# Nanobody substitutions against ribosomal protein uL23

The nanobody covered a surface of large ribosomal subunit protein uL23, from Puniceicoccales, formed by the target's N-terminal helix and strand, the end of a second helix and the C-terminal tail. All structures and outcomes here were computed, and none was checked by experiment.

Target sequence: MAHAANILIEPLLTEKATEAQSNLNQYTFKVMPHANATAIKQAIEEQFEVKVEAVQTVNVKPKFKMNRMRRGVIARRTPYKKAIVRLKEGQTIELV

Starting nanobody: EVQLVESGGGLVQAGGSLRLSCVASGILSDNSWLAWYRQPPGNERDWVATIVRRYASYADSVKGRFTVSRDNAKNTLYLQMNSLEPEDTATYYCWDSRRRIWGQGTLVTVSS

Residues are numbered sequentially along each chain, without an antibody numbering scheme. In the starting model, the binder's CDR1 lay against the target's N-terminal strand, I9 to P11. CDR2 ran from target Q47 and F48 to the tail, I93 to V96. CDR3 and the framework met the N-terminal region, with CDR3 also reaching target M32. Each candidate was made from the best design so far, called the baseline, and compared with it.

1. Y to D at position 55 and Y to W at position 58, both in CDR2, were expected to reduce affinity greatly. Binder Y55 had rested against target F48, I93 and E94 and hydrogen-bonded to Q47 and E94, while Y58 only grazed E46. The candidate had no reliable pose. Trading a ring for a negative charge near E94 may have hurt, but the two effects could not be separated.

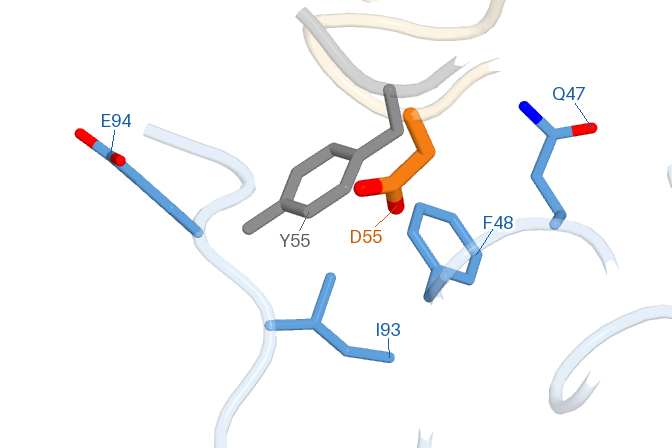
Y to D at position 55, laid onto the baseline pose, with the old side chain gray, the new one orange and target Q47, F48, I93 and E94 blue. Only one of the repeated predictions is pictured each time, with dashes for its possible hydrogen bonds; the text follows the consensus of the predictions, so the two can differ.

2. R to K at position 53, in CDR2, scored about level with the baseline and was not kept. Lysine retained the packing and hydrogen bond with target L95 but lost contact with V96, which apparently mattered little.

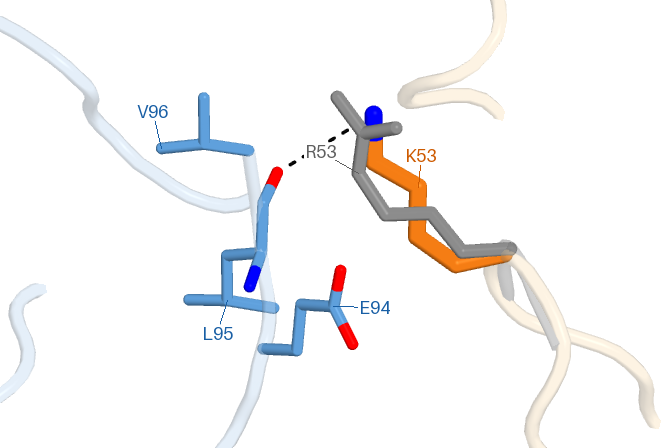
R to K at position 53, beside target E94, L95 and V96.

3. Combining W to L at position 33 in CDR1 with S to F at position 57 in CDR2 scored far below the baseline. Binder W33 had spanned target A4, L8 to P11, F29, Q47 and F48, and S57 had hydrogen-bonded to Q47. Leucine offers less surface and phenylalanine's side chain cannot make that bond, but with no dependable pose, neither could be singled out.

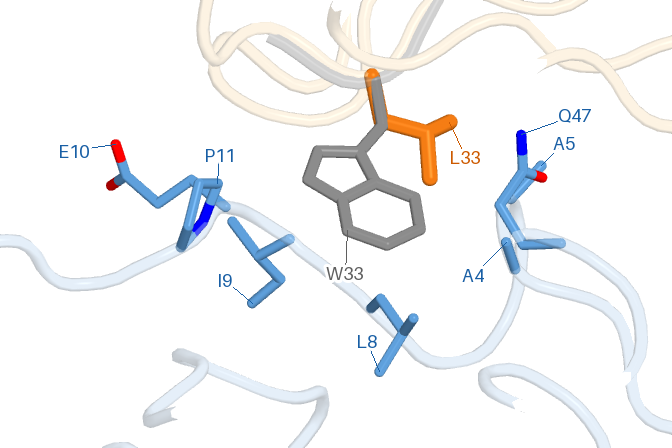
W to L at position 33, laid onto the baseline pose near target L8, I9, E10 and P11.

4. Y to E at position 55, with Y to H at position 58, was expected to reduce affinity sharply. The model again failed to settle on a pose. As in candidate 1, an acid replaced the ring that had lain against target F48 and I93, a plausible cause that the second substitution left unproven.

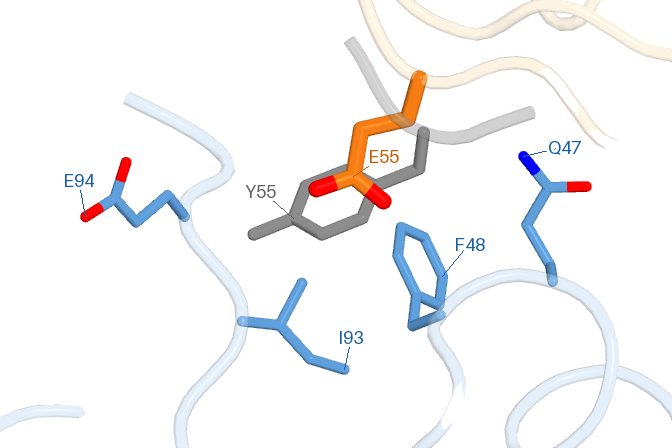
Y to E at position 55, with target Q47, F48, I93 and E94.

5. I to V at position 51 and Y to I at position 58, both in CDR2, scored below the baseline. The old residues had only brushed target Q47 and E46, respectively, and the new ones made no consistent contact. The pose shifted, separating binder W33 from target A4 and breaking the hydrogen bond from binder S57 to target Q47. The effect may have been indirect, through the shape of the loop.

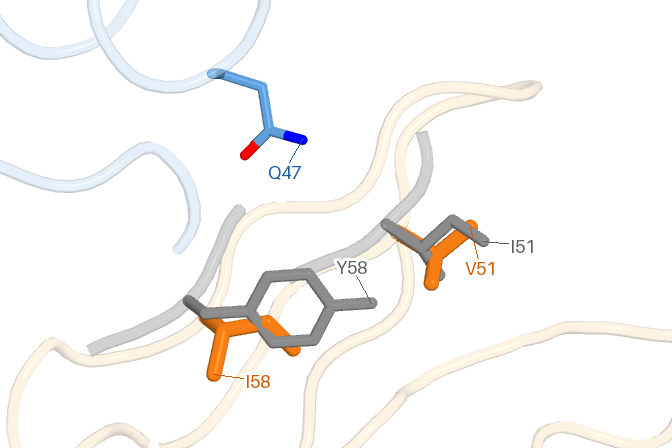
Y to I at position 58 and I to V at position 51, near target Q47.

6. A to T at position 56, in CDR2, left predicted affinity essentially unchanged and was not adopted. Both residues made only glancing contact with target Q47, so the added hydroxyl and methyl groups seemed to find little to do.

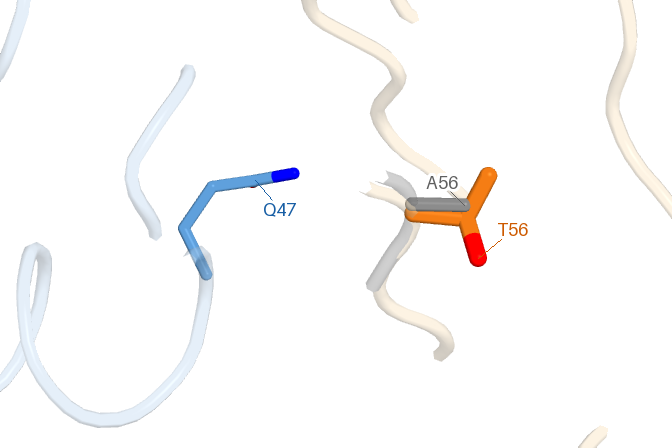
A to T at position 56, beside target Q47.

7. The candidate with W to Y at position 33 and Y to K at position 55 scored far below the baseline. No trustworthy pose emerged. Both original rings had packed against target F48, so the pair altered two neighbouring nonpolar contacts at once, and the share of each was unknown.

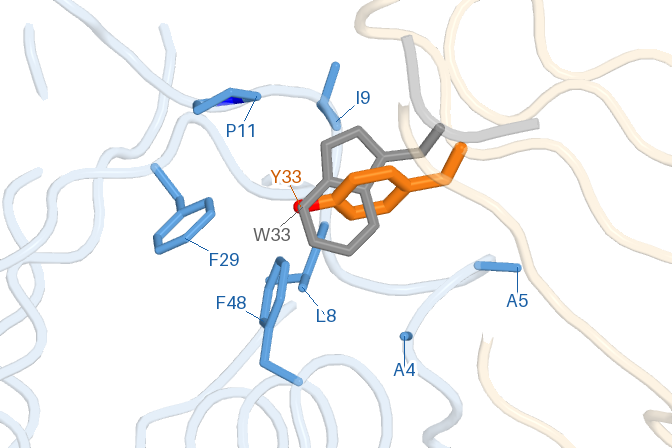
W to Y at position 33, with target A4, L8, I9, F29 and F48.

8. W to S at position 33 was expected to enhance affinity, and this became the baseline. Serine gave up most of tryptophan's packing but stayed against target I9 and hydrogen-bonded to the backbones of L8 and I9. Binder T50 reached target A4, and binder S97 moved its hydrogen bond from target I9 to A5. Binder R54 lost its salt bridge to target E94, and binder R98 its packing on E10. Tryptophan may have been too bulky to let CDR1 sit snugly against the strand.

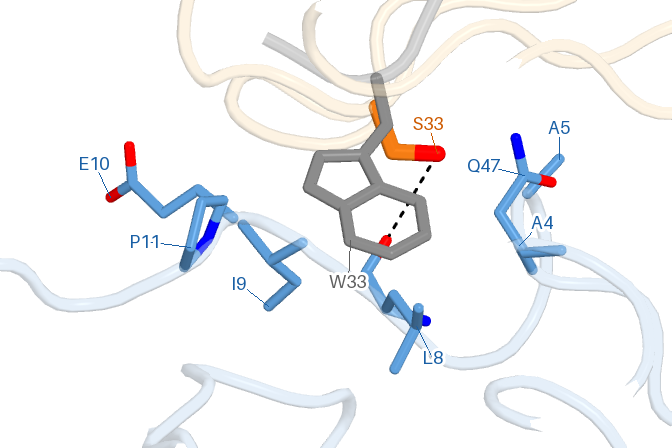
W to S at position 33, beside target L8, I9, E10 and P11.

9. S to F at position 33, together with Y to R at position 58, scored above the serine baseline and replaced it. Phenylalanine exchanged serine's hydrogen bonds for packing against target A4, L8, I9, E10, F29 and F48, while R58 had no stable target contact. Binder S97 returned its hydrogen bond to target I9, R98 again lay against target E10, and T50 left target A4. A ring smaller than tryptophan's plausibly fitted this largely nonpolar patch, although a contribution from R58 could not be excluded.

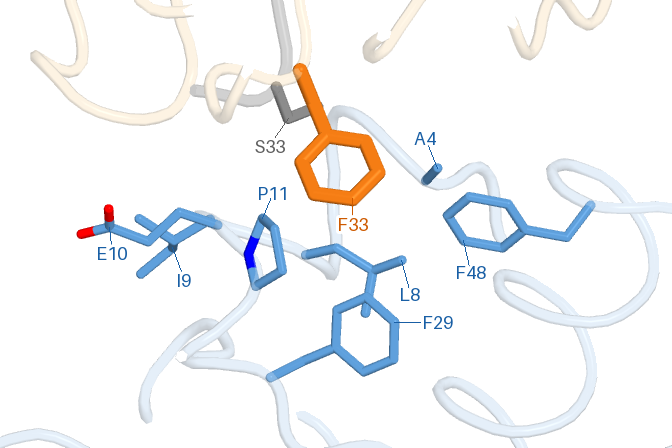
S to F at position 33, among target A4, L8, I9, E10, F29 and F48.

10. In CDR3, S to F at position 97 and R to Q at position 100 were expected to reduce affinity substantially. F97 packed against target A5 and I9 but lacked serine's hydrogen bond to the I9 backbone. Q100 lost arginine's faint contacts with target I9, M32 and P33, and binder F33 came away from target F29. Crowding by the new ring was one possible reading of the joint result.

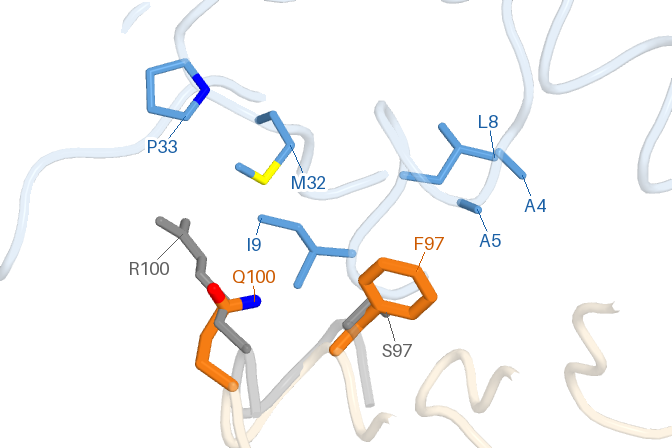
S to F at position 97 and R to Q at position 100, near target A5, I9, M32 and P33.

11. V to N at position 52, in CDR2, paired with S to Q at position 57, scored far below the baseline. Valine had packed against target Q47 and F48, which asparagine merely skimmed. Q57 replaced serine's hydrogen bond to target Q47 with bonds to E49 and the E46 backbone. These new polar contacts apparently did not make up for what was lost.

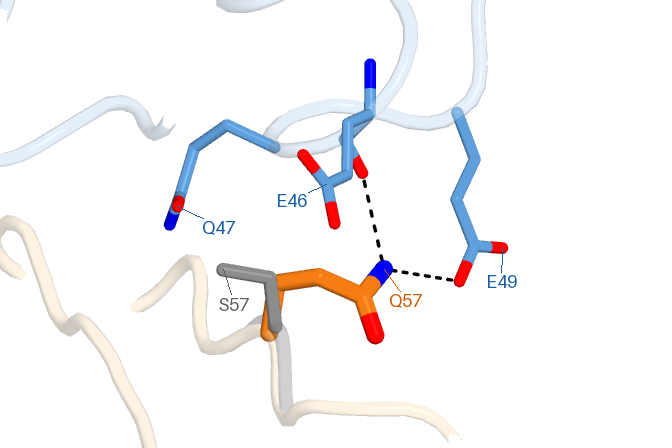
S to Q at position 57, with target E46, Q47 and E49.

12. On its own, S to Y at position 57 was expected to reduce affinity by a wide margin. The pose shifted, and tyrosine lay against target F48 and bonded to the E94 backbone, abandoning serine's bond to Q47. Binder Y55 lost its packing on target F48, as did R53 on target L95. The new ring seemed to compete for the place Y55 had held.

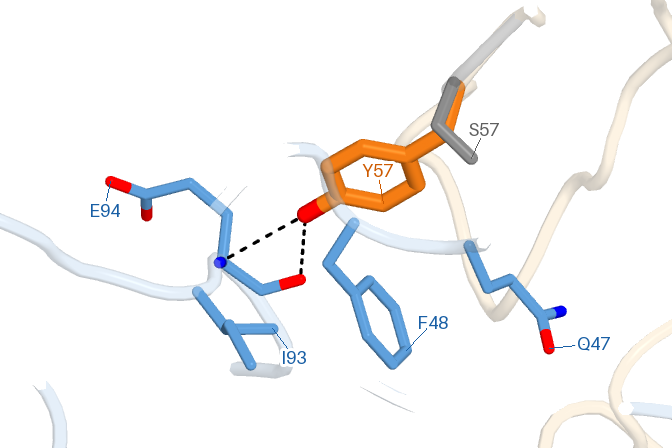
S to Y at position 57, with the old binder laid onto the new pose beside target Q47, F48, I93 and E94.

13. F to L at position 33 and Y to F at position 55 together scored far below the baseline. Leucine kept only target L8 from phenylalanine's broad patch. F55 still packed against target F48 and I93 but lost tyrosine's hydrogen bonds to Q47 and E94. Binder S57 and K63 gained contacts with target E49, the latter a salt bridge. Either the lost packing or the lost bonds could have caused the drop.

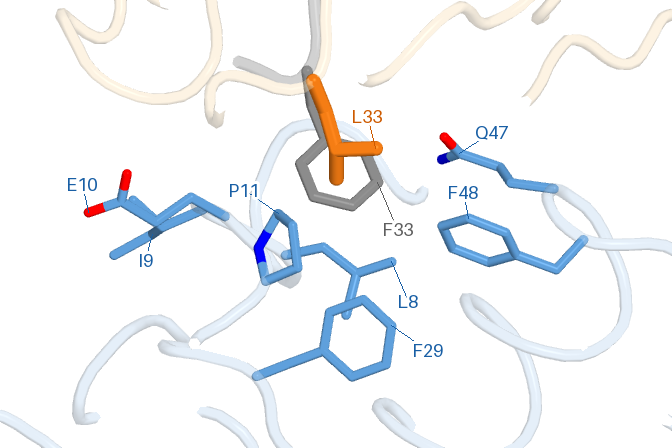
F to L at position 33, near target L8, I9, F29 and F48.

14. S to T at position 97 scored much the same as the baseline, so serine stayed. Threonine preserved the hydrogen bond to the target's I9 backbone and added packing against A5. A small hydroxyl-bearing residue appeared sufficient here.

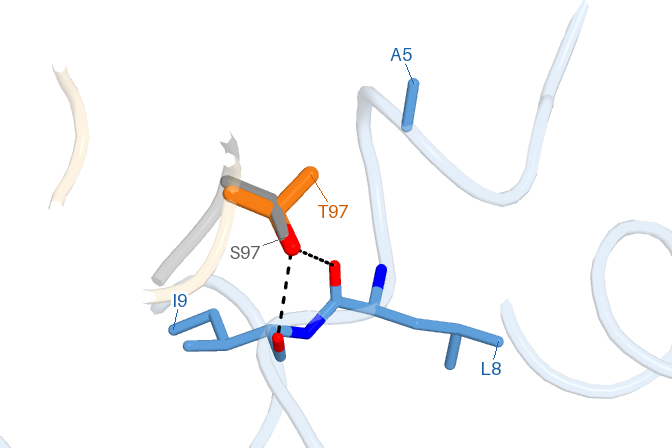
S to T at position 97, with target A5, L8 and I9.

15. R to S at position 98, in CDR3, was expected to leave affinity about unchanged and was not carried forward. Arginine's packing and salt bridge with target E10 gave way to a hydrogen bond with the I9 backbone. Either the new bond compensated or the salt bridge had contributed little.

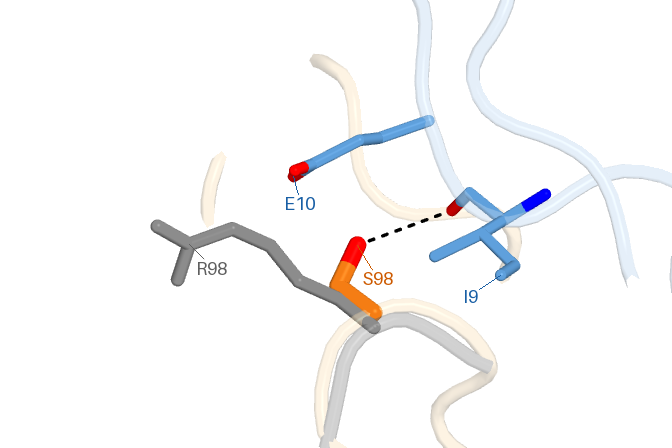
R to S at position 98, beside target I9 and E10.

16. T to F at position 50, in CDR2, scored far below the baseline. Threonine had touched target A5 and Q47 and made a backbone hydrogen bond with Q47. Phenylalanine packed against Q47 and F48 but lost both that bond and A5, suggesting that its bulk disturbed the loop's close approach.

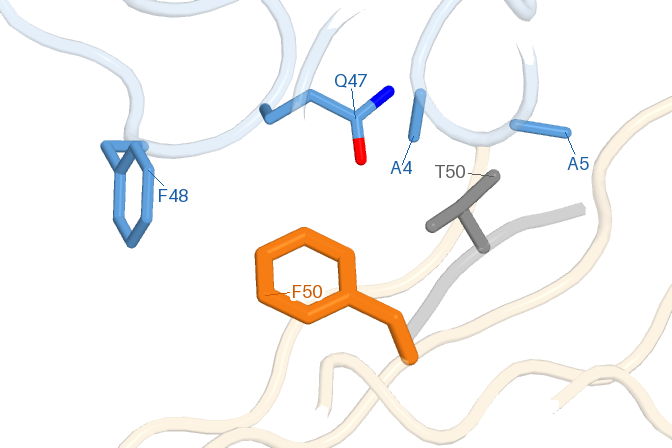
T to F at position 50, with target A4, A5, Q47 and F48.

17. F to Y at position 33 was expected to reduce affinity greatly. Tyrosine kept most of the packing, losing target F29 and gaining P11, a change too small to explain the result by itself. Its hydroxyl found no hydrogen bond to the target and may have been costly to bury.

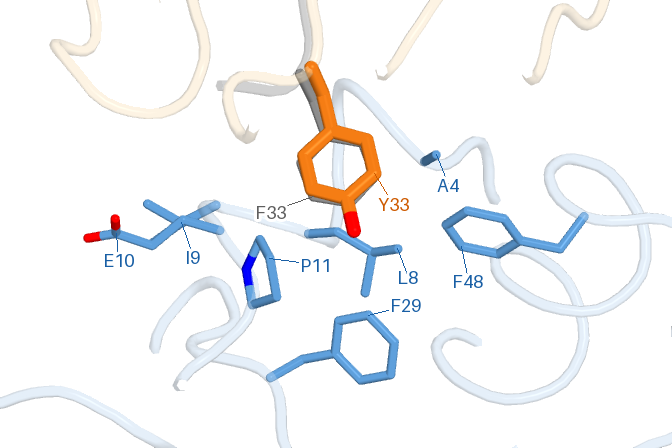
F to Y at position 33, among target L8, I9, P11, F29 and F48.

18. With F to M at position 33, the candidate scored below the baseline. Methionine held on to target L8 and I9 but lost A4, E10, F29 and F48. Its flexible chain probably filled the patch less well than the flat ring.

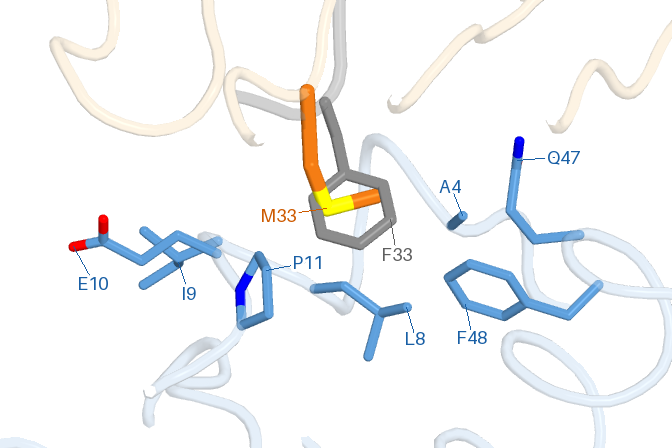
F to M at position 33, near target A4, L8, I9, E10 and F48.

Candidate 9 was the best design overall, with F in place of the original W at position 33 and R in place of Y at position 58. It scored far above the starting nanobody, and its interface was predicted with confidence.

Final nanobody: EVQLVESGGGLVQAGGSLRLSCVASGILSDNSFLAWYRQPPGNERDWVATIVRRYASRADSVKGRFTVSRDNAKNTLYLQMNSLEPEDTATYYCWDSRRRIWGQGTLVTVSS

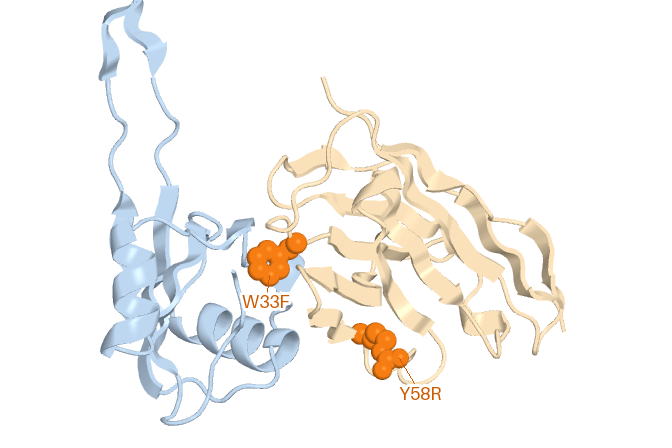
The final complex, with the target pale blue, the binder pale orange and the side chains that differ from the start as orange spheres.

The predictions favored phenylalanine at binder position 33, against the patch formed by target A4, L8, I9, E10, F29 and F48. Methionine and especially tyrosine scored below it. Size alone was a poor guide, since serine, with its bonds to the target backbone, scored above tryptophan.

Around target Q47 and F48, the predictions favored small hydrogen-bonding residues, T50 and S57, and a ring at either position was expected to reduce affinity greatly. They also supported keeping nonpolar V52 and Y55, which combined packing with hydrogen bonds, although those two were only ever changed alongside another residue. Binder N31, Y37, W47, R54 and W95 also contacted the target but were never varied.

Elsewhere the models allowed some choice: R or K at position 53, A or T at 56, S or T at 97, and R or S at 98. Overall, they favored a snug nonpolar ring at position 33 and preserved hydrogen bonds to target I9 and Q47, while avoiding extra bulk at positions 50 and 57 and, less certainly, bulk at 97 or a charge at 55.